Biochemist: The target is an Acinetobacter protein containing a bacterial spore germination immunoglobulin-like domain.

Target sequence: MMNKNISIILSCIALMMGCSKGYKIEPNELPNARVGQPYHQSLIITGGKVVDKYFHLKTDLPNDVGVVIEPSNELDGYNNINIKGTPKYSGNFSIEISTGFYGKGDDELSKTYDFIISE

Starting nanobody, numbered sequentially along its chain: QVQLVESGGGSVQAGGSLRLSCAASGYISSIAGFAWFRQAPGKGDERVAVIRTDDGRTNYADSVKGRFTISQDNAKNTVYLQMNSLKPEDTALYYCASWPAVNIAYFKLNWGQGTQVTVSS

The two are predicted to dock like this:
């Protein structure tokens, strides 16, 4: 359980180069996808083991767009997440991830990606 | 929403067996899978078994492989954890979780309250 309620460190879109407690999610930005082209991008969270109870993912990516977001292996938890599929139409979407960690520190990670599918 | 209620915990001697149940209610059609977790005193959560509702595929932590079996009933609203050849290190609070289908707008695990398993030497 987190014992500190003073600052929840909001991750920013800008490069946060090693100034935090070592929690990172990469890549910093998502490569654009293109309609009709297979897409596969992993999101890798490092610096600590994600606490399953605090892991949240929110997106406006439509169910029918042809791209899904899922953990690489449900047994291994949410340190590795895949965005994959072949988009059927274009659009600008967002993917928001927030989580806490086991181990040192009480900080949380929060990251919002722009996910752009071009024609 | 989804509610999860665990049962079947208790005390057993090493080498014994227990069967845990996790009953799901609410919007169970939104569930894409279930997991059993355990938390031993002084340790973090360990994900011990998972089952997908769509194809029944399972996976297990190495520490329980060959001894524990996750399964689900025909209506897909109850999952079980059959625990055989129990060891004192299996002593923990066991609880289940479910996750939604990947195509919903908000992904968050749903959690039960847990059932205690105690294995004595």
């Amino acid at each position: 359980m987190m014992n500190k309620n003073i600052s929840i460190i909001l991750s920013c879109i800008a490069l946060m180069m090693g100034c935090s407690k070592g929690y990172k999610i990469e890549p910093n930005e998502l490569p654009n996808a293109r309609v009709g082209q297979p897409y596969h991008q992993s999101l890798i969270i490092t610096g600590g083991k994600v606490v399953d109870k605090y892991f949240h993912l929110k997106t406006d990516l439509p169910n029918d767009v042809g791209v899904v977001i899922e953990p690489s292996n449900e047994l291994d938890g949410y340190n590795n997440i895949n965005i994959k599929g072949t988009p059927k139409y274009s659009g600008n979407f967002s993917i928001e991830i927030s989580t806490g960690f086991y181990g040192k520190g009480d900080d949380e990670l929060s990251k919002t990606y722009d996910f752009i599918i071009s024609e | 929403q989804v509610q999860l209620v665990e049962s079947g915990g208790g005390s057993v001697q090493a080498g014994g067996s227990l069967r845990l149940s996790c009953a799901a209610s609410g919007y169970i059609s939104s569930i894409a899978g279930f997991a059993w977790f355990r938390q031993a005193p002084g340790k973090g959560d360990e994900r011990v078994a998972v089952i997908r509702t769509d194809d029944g595929r399972t996976n297990y932590a190495d520490s329980v492989k060959g001894r524990f079996t996750i399964s689900q009933d025909n209506a897909k609203n109850t999952v079980y954890l059959q625990m055989n050849s129990l060891k004192p290190e299996d002593t923990a609070l066991y609880y289940c979780a479910s996750w939604p289908a990947v195509n919903i707008a908000y992904f968050k695990l749903n959690w039960g309250q847990g059932t205690q398993v105690t294995v004595s030497s």

Structural biologist: All the structures and binding effects here are computed predictions, with no experimental measurements behind them.

Biochemist: What does L109D do in the binder's CDR3?

Structural biologist: It is predicted to be deleterious. The leucine rests against target D52 and Y78, whereas the mutant has no reliably modelled binding position. Aspartate probably sacrifices that packing while bringing a negative charge close to another on D52.

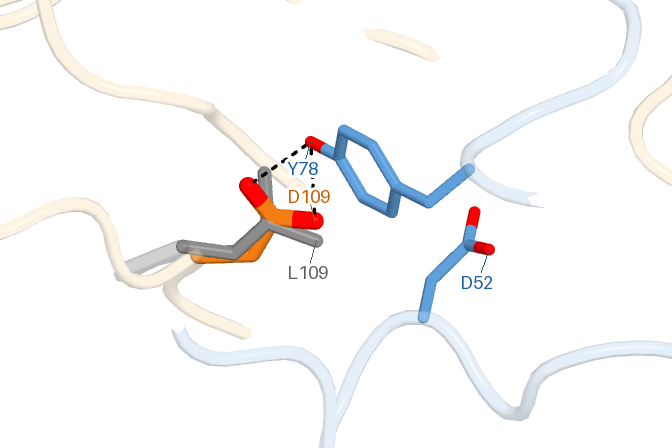
Binder replacement L109D beside target D52 and Y78, with the old side chain gray, the new one orange and target residues blue. Throughout, dashed lines are the polar contacts of just the one model drawn; a bond that most other predictions lack is treated as absent in the text.

Biochemist: How about I104R, Y106D and F107S together in that loop?

Structural biologist: The combination is predicted to be deleterious. Binder I104 only grazes target T59, but Y106 hydrogen-bonds to target H56 and lies against H56 and K58. Binder F107 nestles against target F55, L57 and Y78, pairing its backbone with L57. The mutant cannot be placed with confidence. Losing the aromatic rings along this target strand is a plausible cause, though no replacement is isolated.

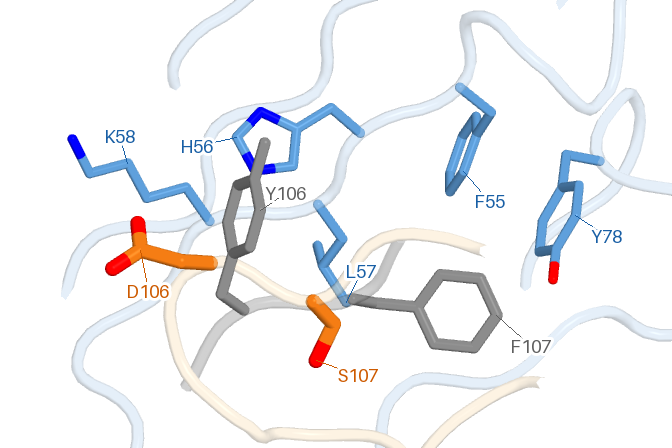
Binder F107S and Y106D with target F55, H56, L57, K58 and Y78.

Biochemist: And N103F alone, also in CDR3?

Structural biologist: That is predicted to be neutral. Asparagine touches target N63, while phenylalanine lies against I69 and E70 instead. Elsewhere, binder D45 loses its hydrogen bond to target Y102. The exchange offers no evident net gain, so the starting design remains the incumbent.

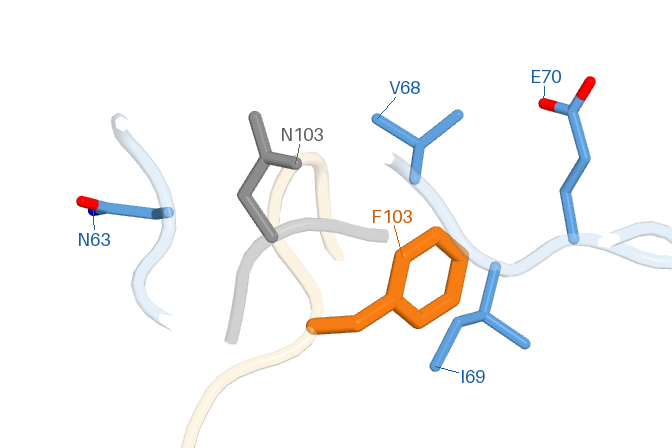
Binder N103F with target N63, V68, I69 and E70.

Biochemist: What happens with N59A in CDR2?

Structural biologist: A neutral effect is predicted. Alanine touches target L75 just as asparagine does, suggesting that the amide is dispensable. Binder N103 gains a hydrogen bond to the backbone of target I69, and binder L109 loses contact with target D52. The replacement is not kept.

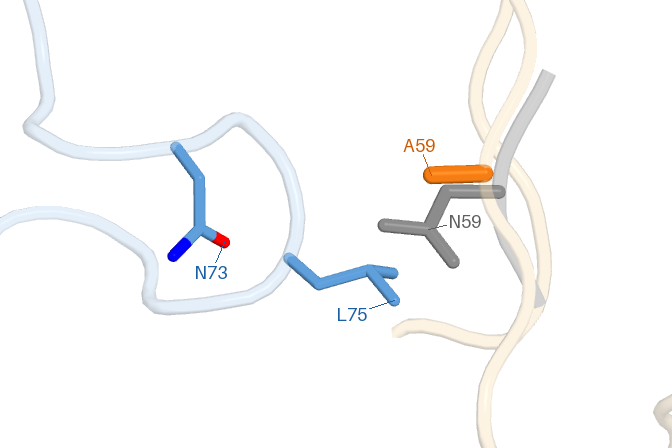
Binder N59A near target N73 and L75.

Biochemist: Back in CDR3, what about V102G, A105D and Y106E?

Structural biologist: This mutant is predicted to be neutral, so the incumbent stays. Binder V102 has no steady partner, and glycine merely brushes target N63. Aspartate keeps alanine's backbone hydrogen bond to target T59. Glutamate preserves tyrosine's bond and packing with target H56, but not its contact with K58. Binder N103 gains contact with target L61 and bonds to the V67 and I69 backbones. That may offset binder D45 losing its bond to target Y102 and binder K108 leaving H56.

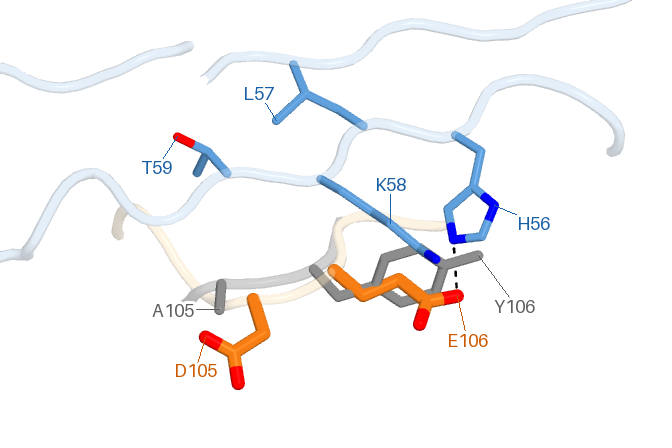
Binder Y106E and A105D along target H56, L57, K58 and T59.

Biochemist: Suppose the replacements are Y106F, K108S and L109Y.

Structural biologist: Together they are predicted to be deleterious. In the incumbent, Y106 and K108 both touch target H56, and L109 meets target D52 and Y78. No dependable complex emerges for the mutant. Phenylalanine lacks tyrosine's hydroxyl, serine has little reach, and a ring at 109 might crowd its neighbours, but these possibilities cannot be separated.

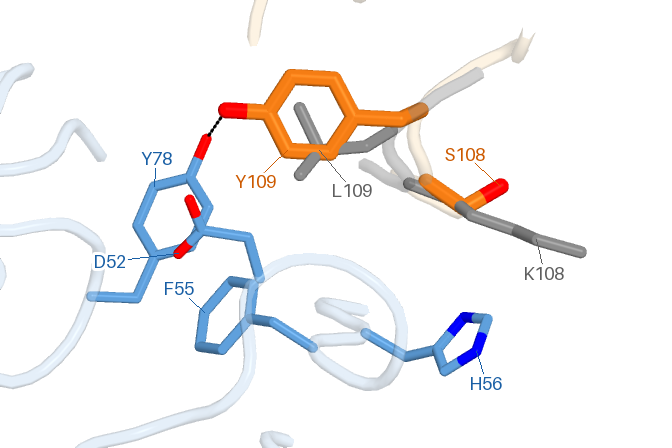
Binder L109Y and K108S with target D52, F55, H56 and Y78.

Biochemist: And N103R with Y106W and L109Y?

Structural biologist: That set is also predicted to be deleterious. The original residues contact target N63, the H56 and K58 pair, and the D52 and Y78 pair, respectively, while the mutant's placement is too uncertain to assign contacts. L109Y is shared with the previous mutant, which makes it a suspect without establishing blame.

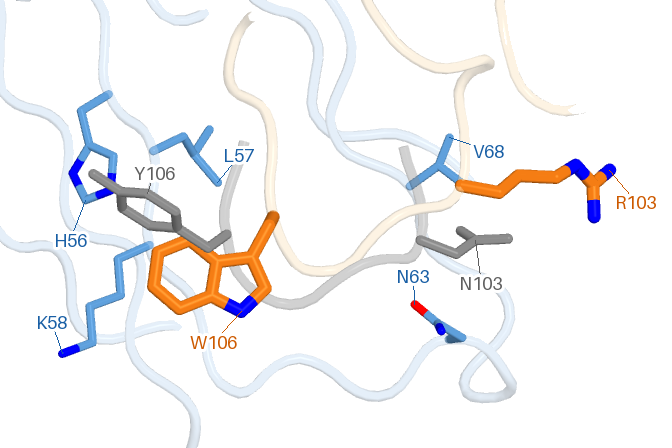
Binder N103R and Y106W with target H56, L57, K58, N63 and V68.

Biochemist: How do Y106F, F107A and L109V fare?

Structural biologist: They are predicted to be deleterious as a group, and give no trustworthy bound arrangement. Each trims a side chain: the hydroxyl near target H56, the ring against F55, L57 and Y78, and part of the reach toward D52. Lost packing is a reasonable inference.

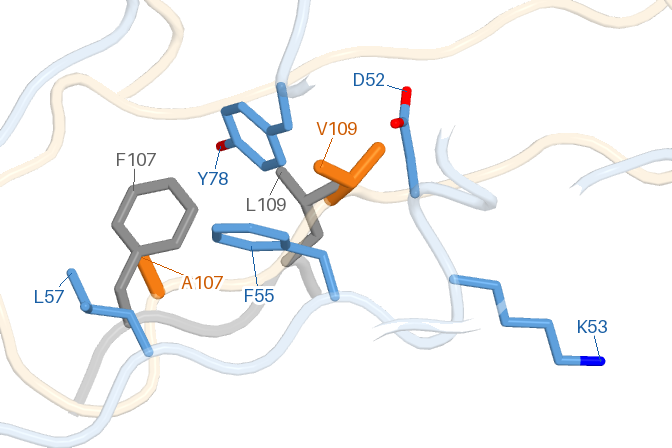
Binder F107A and L109V with target D52, K53, F55, L57 and Y78.

Biochemist: What about N59L in CDR2, plus W99K and F107L in CDR3?

Structural biologist: The predicted effect is deleterious. Binder N59 normally touches target L75, W99 lies against target E74, and F107 covers the patch around target L57. The mutant's contacts are unresolved. Lysine might seem suited to E74, and leucine is still hydrophobic, but neither reproduces a broad aromatic face.

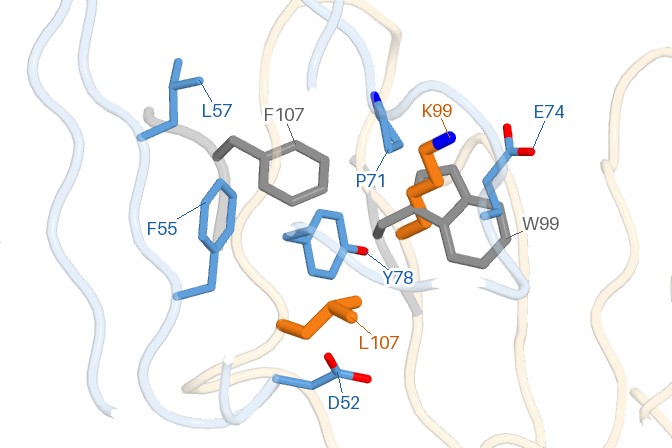
Binder F107L and W99K, laid onto the incumbent's pose, with target D52, F55, L57, P71, E74 and Y78.

Biochemist: And A105H, F107I and K108T?

Structural biologist: This mutant is predicted to be deleterious. The incumbent pairs its backbone at 105 and 107 with target T59 and L57, while its K108 touches target H56. No convincing complex is modelled after the change. Isoleucine may fit poorly where the flat ring sits, although either other replacement could contribute.

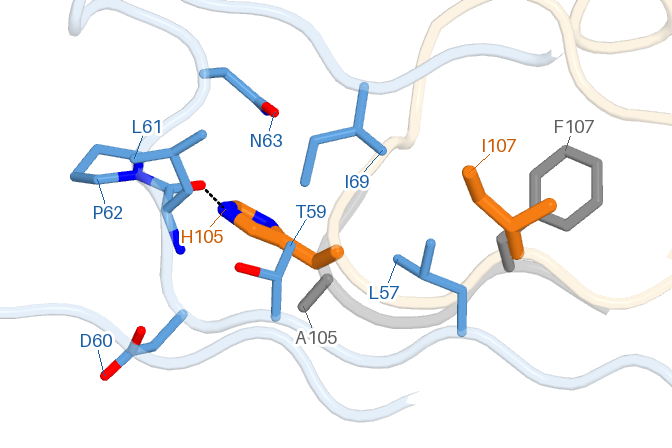
Binder F107I and A105H with target L57, T59, D60, L61, P62, N63 and I69.

Biochemist: What does N103H do by itself?

Structural biologist: It is predicted to be neutral. Histidine touches target N63 as asparagine does, so another polar side chain seems to add little. Binder D45 loses its hydrogen bond to target Y102, and binder R47 its bond to the backbone of target E74. The starting design is still the incumbent.

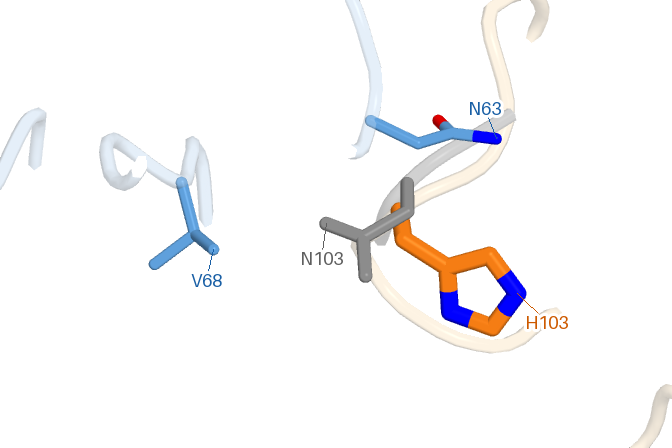
Binder N103H near target N63 and V68.

Biochemist: How about V102Y, N103M and Y106L?

Structural biologist: These are predicted to be beneficial, and the mutant becomes the incumbent. Where valine has no steady contact, binder Y102 lies against target E70, P71 and E74 and hydrogen-bonds to E74. Methionine at 103 trades target N63 for L61, V67, V68 and I69, a hydrophobic patch suited to its flexible, nonpolar side chain. Leucine at 106 still touches target H56 and K58, without tyrosine's hydrogen bond, and binder A105 loses its backbone bond to target T59. The added packing probably outweighs those losses, but the credit belongs to the set.

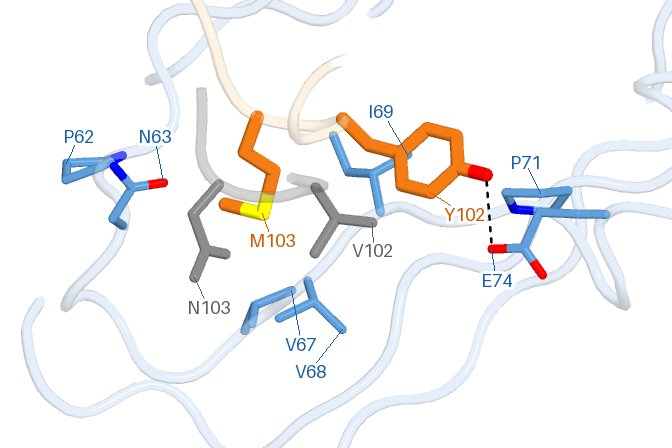
Binder N103M and V102Y with target P62, N63, V67, V68, I69, P71 and E74.

Biochemist: On that incumbent, what does F107W do?

Structural biologist: Tryptophan is predicted to be deleterious. It retains phenylalanine's contacts with target F55, L57 and Y78, including the backbone bond to L57. Binder A105 regains its bond to target T59, while binder Y102 stops packing against target E74. The larger ring may disturb the neighbouring fit, but the contacts do not clearly explain the result. Phenylalanine stays.

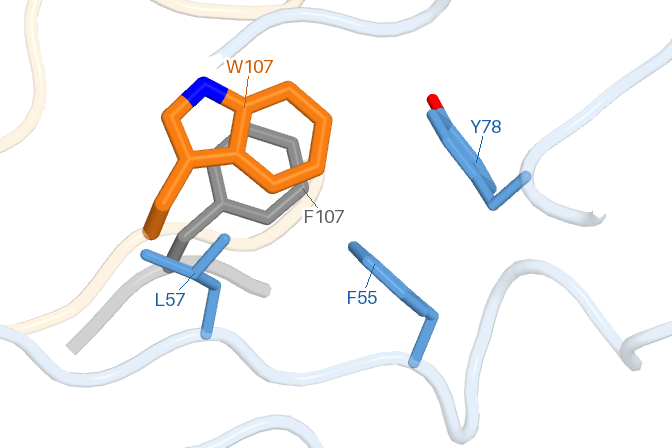
Binder F107W with target F55, L57 and Y78.

Biochemist: What about A105L, L106Y and L109K?

Structural biologist: The combination is predicted to be beneficial and is carried forward. Lysine at 109 keeps leucine's packing against target D52 and Y78, adding a salt bridge to D52 and a hydrogen bond to Y78. Alanine at 105 only skims the target strand, whereas leucine makes the backbone bond to T59. The restored binder Y106 touches target H56 and K58, as leucine does.

Elsewhere, binder R47 exchanges its bonds to the target's E74 and L75 backbones for a bond to the V50 backbone and contact with G77. Binder Y102 reaches target L57, and binder F107 leaves target Y78. Lysine's hydrocarbon stem and positive tip offer an attractive explanation, but no mutant isolates it.

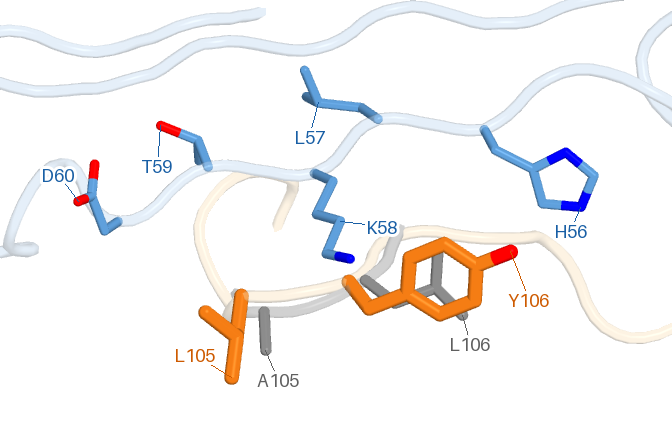
Binder L106Y and A105L along target H56, L57, K58, T59 and D60.

Biochemist: And F107W in this background?

Structural biologist: Here it is predicted to be strongly deleterious. Phenylalanine sits against target F55 and L57 and pairs with the L57 backbone, while the tryptophan mutant has no credible docking position. Both results with this replacement suggest a site that accommodates the larger ring poorly.

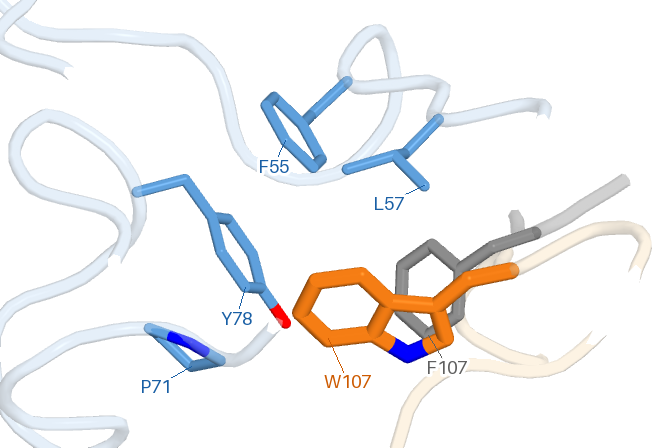
Binder F107W with target F55, L57, P71 and Y78.

Biochemist: What happens with L105P?

Structural biologist: Proline is predicted to be beneficial, giving a new incumbent. The backbone hydrogen bond to target T59 persists, and binder M103 loses contact with target V67, so the contacts do not account for the gain. Proline can still accept a hydrogen bond through its carbonyl, and its ring may hold CDR3 in a suitable shape.

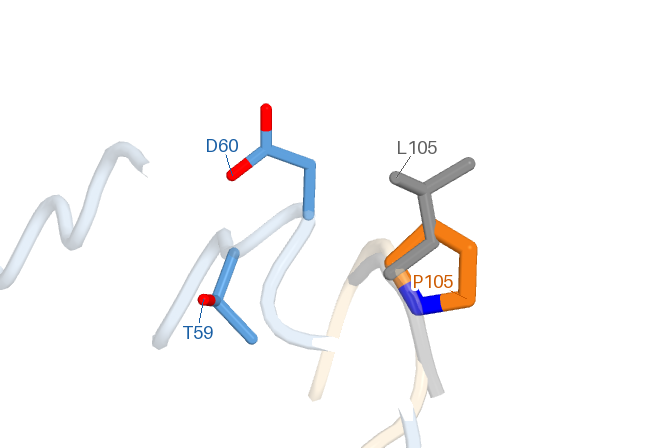
Binder L105P beside target T59 and D60.

Biochemist: How does W99Y fare?

Structural biologist: It is predicted to be strongly deleterious, so tryptophan stays. Binder W99 lies against target E74, and with tyrosine the complex is no longer modelled with confidence. That contact alone hardly explains so large an effect. The broader indole may also support the loop's conformation.

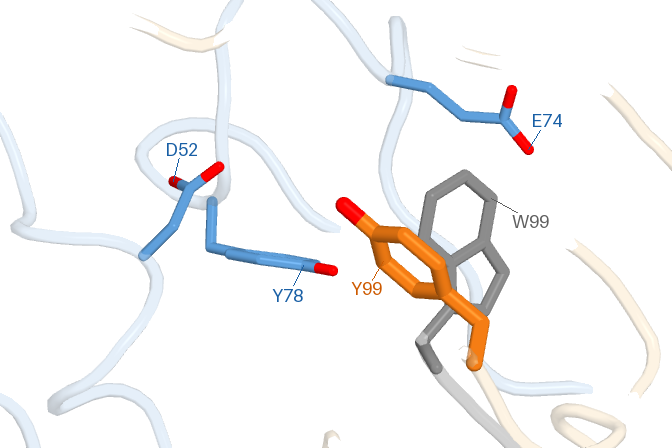
Binder W99Y with target D52, E74 and Y78.

Biochemist: Which design is best overall?

Structural biologist: The incumbent carrying V102Y, N103M, A105P and L109K relative to the start, with position 106 back to tyrosine. It is predicted to be far better than the starting design, and its interface is modelled with confidence.

Final sequence: QVQLVESGGGSVQAGGSLRLSCAASGYISSIAGFAWFRQAPGKGDERVAVIRTDDGRTNYADSVKGRFTISQDNAKNTVYLQMNSLKPEDTALYYCASWPAYMIPYFKKNWGQGTQVTVSS

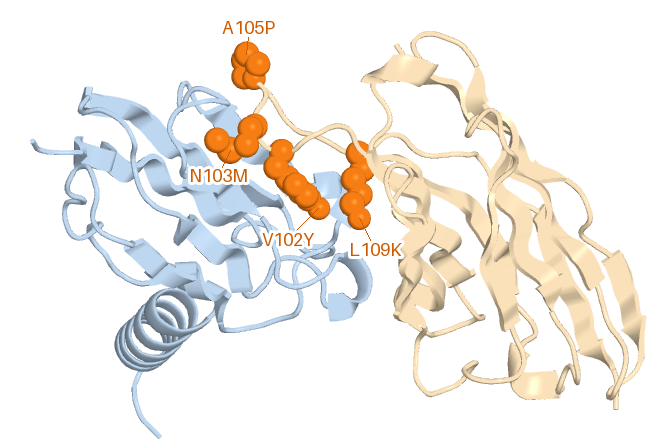
The whole final complex, with the target pale blue, the binder pale orange and side chains that differ from the start as orange spheres.

Biochemist: So what does this target want from a binder?

Structural biologist: The predictions favor a CDR3 that pairs its backbone with the target strand at L57 and T59, using phenylalanine at binder position 107 and proline at 105. They favor keeping binder W99 against target E74. With support only from combined replacements, they also favor tyrosine at 102 to pack and hydrogen-bond around target E74 and Y78, and a flexible hydrophobic residue at 103 for target L61, V68 and I69. Binder position 106, facing target H56 and K58, appears more tolerant.

Positive side chains meet the target's acidic ones in the best model: binder R47 and K109 form salt bridges with target D52, and binder R52 with target E74. The binder's framework aromatics F37, Y95 and W111 cover the target's D52 and K53 region, while its V50 and N59 touch target L75.

The predictions argue against aspartate at binder position 109, tyrosine at 99 and tryptophan at 107. Smaller residues at 107, lysine at 99, and tyrosine or valine at 109 also call for caution, although they appear only in combinations predicted to be deleterious.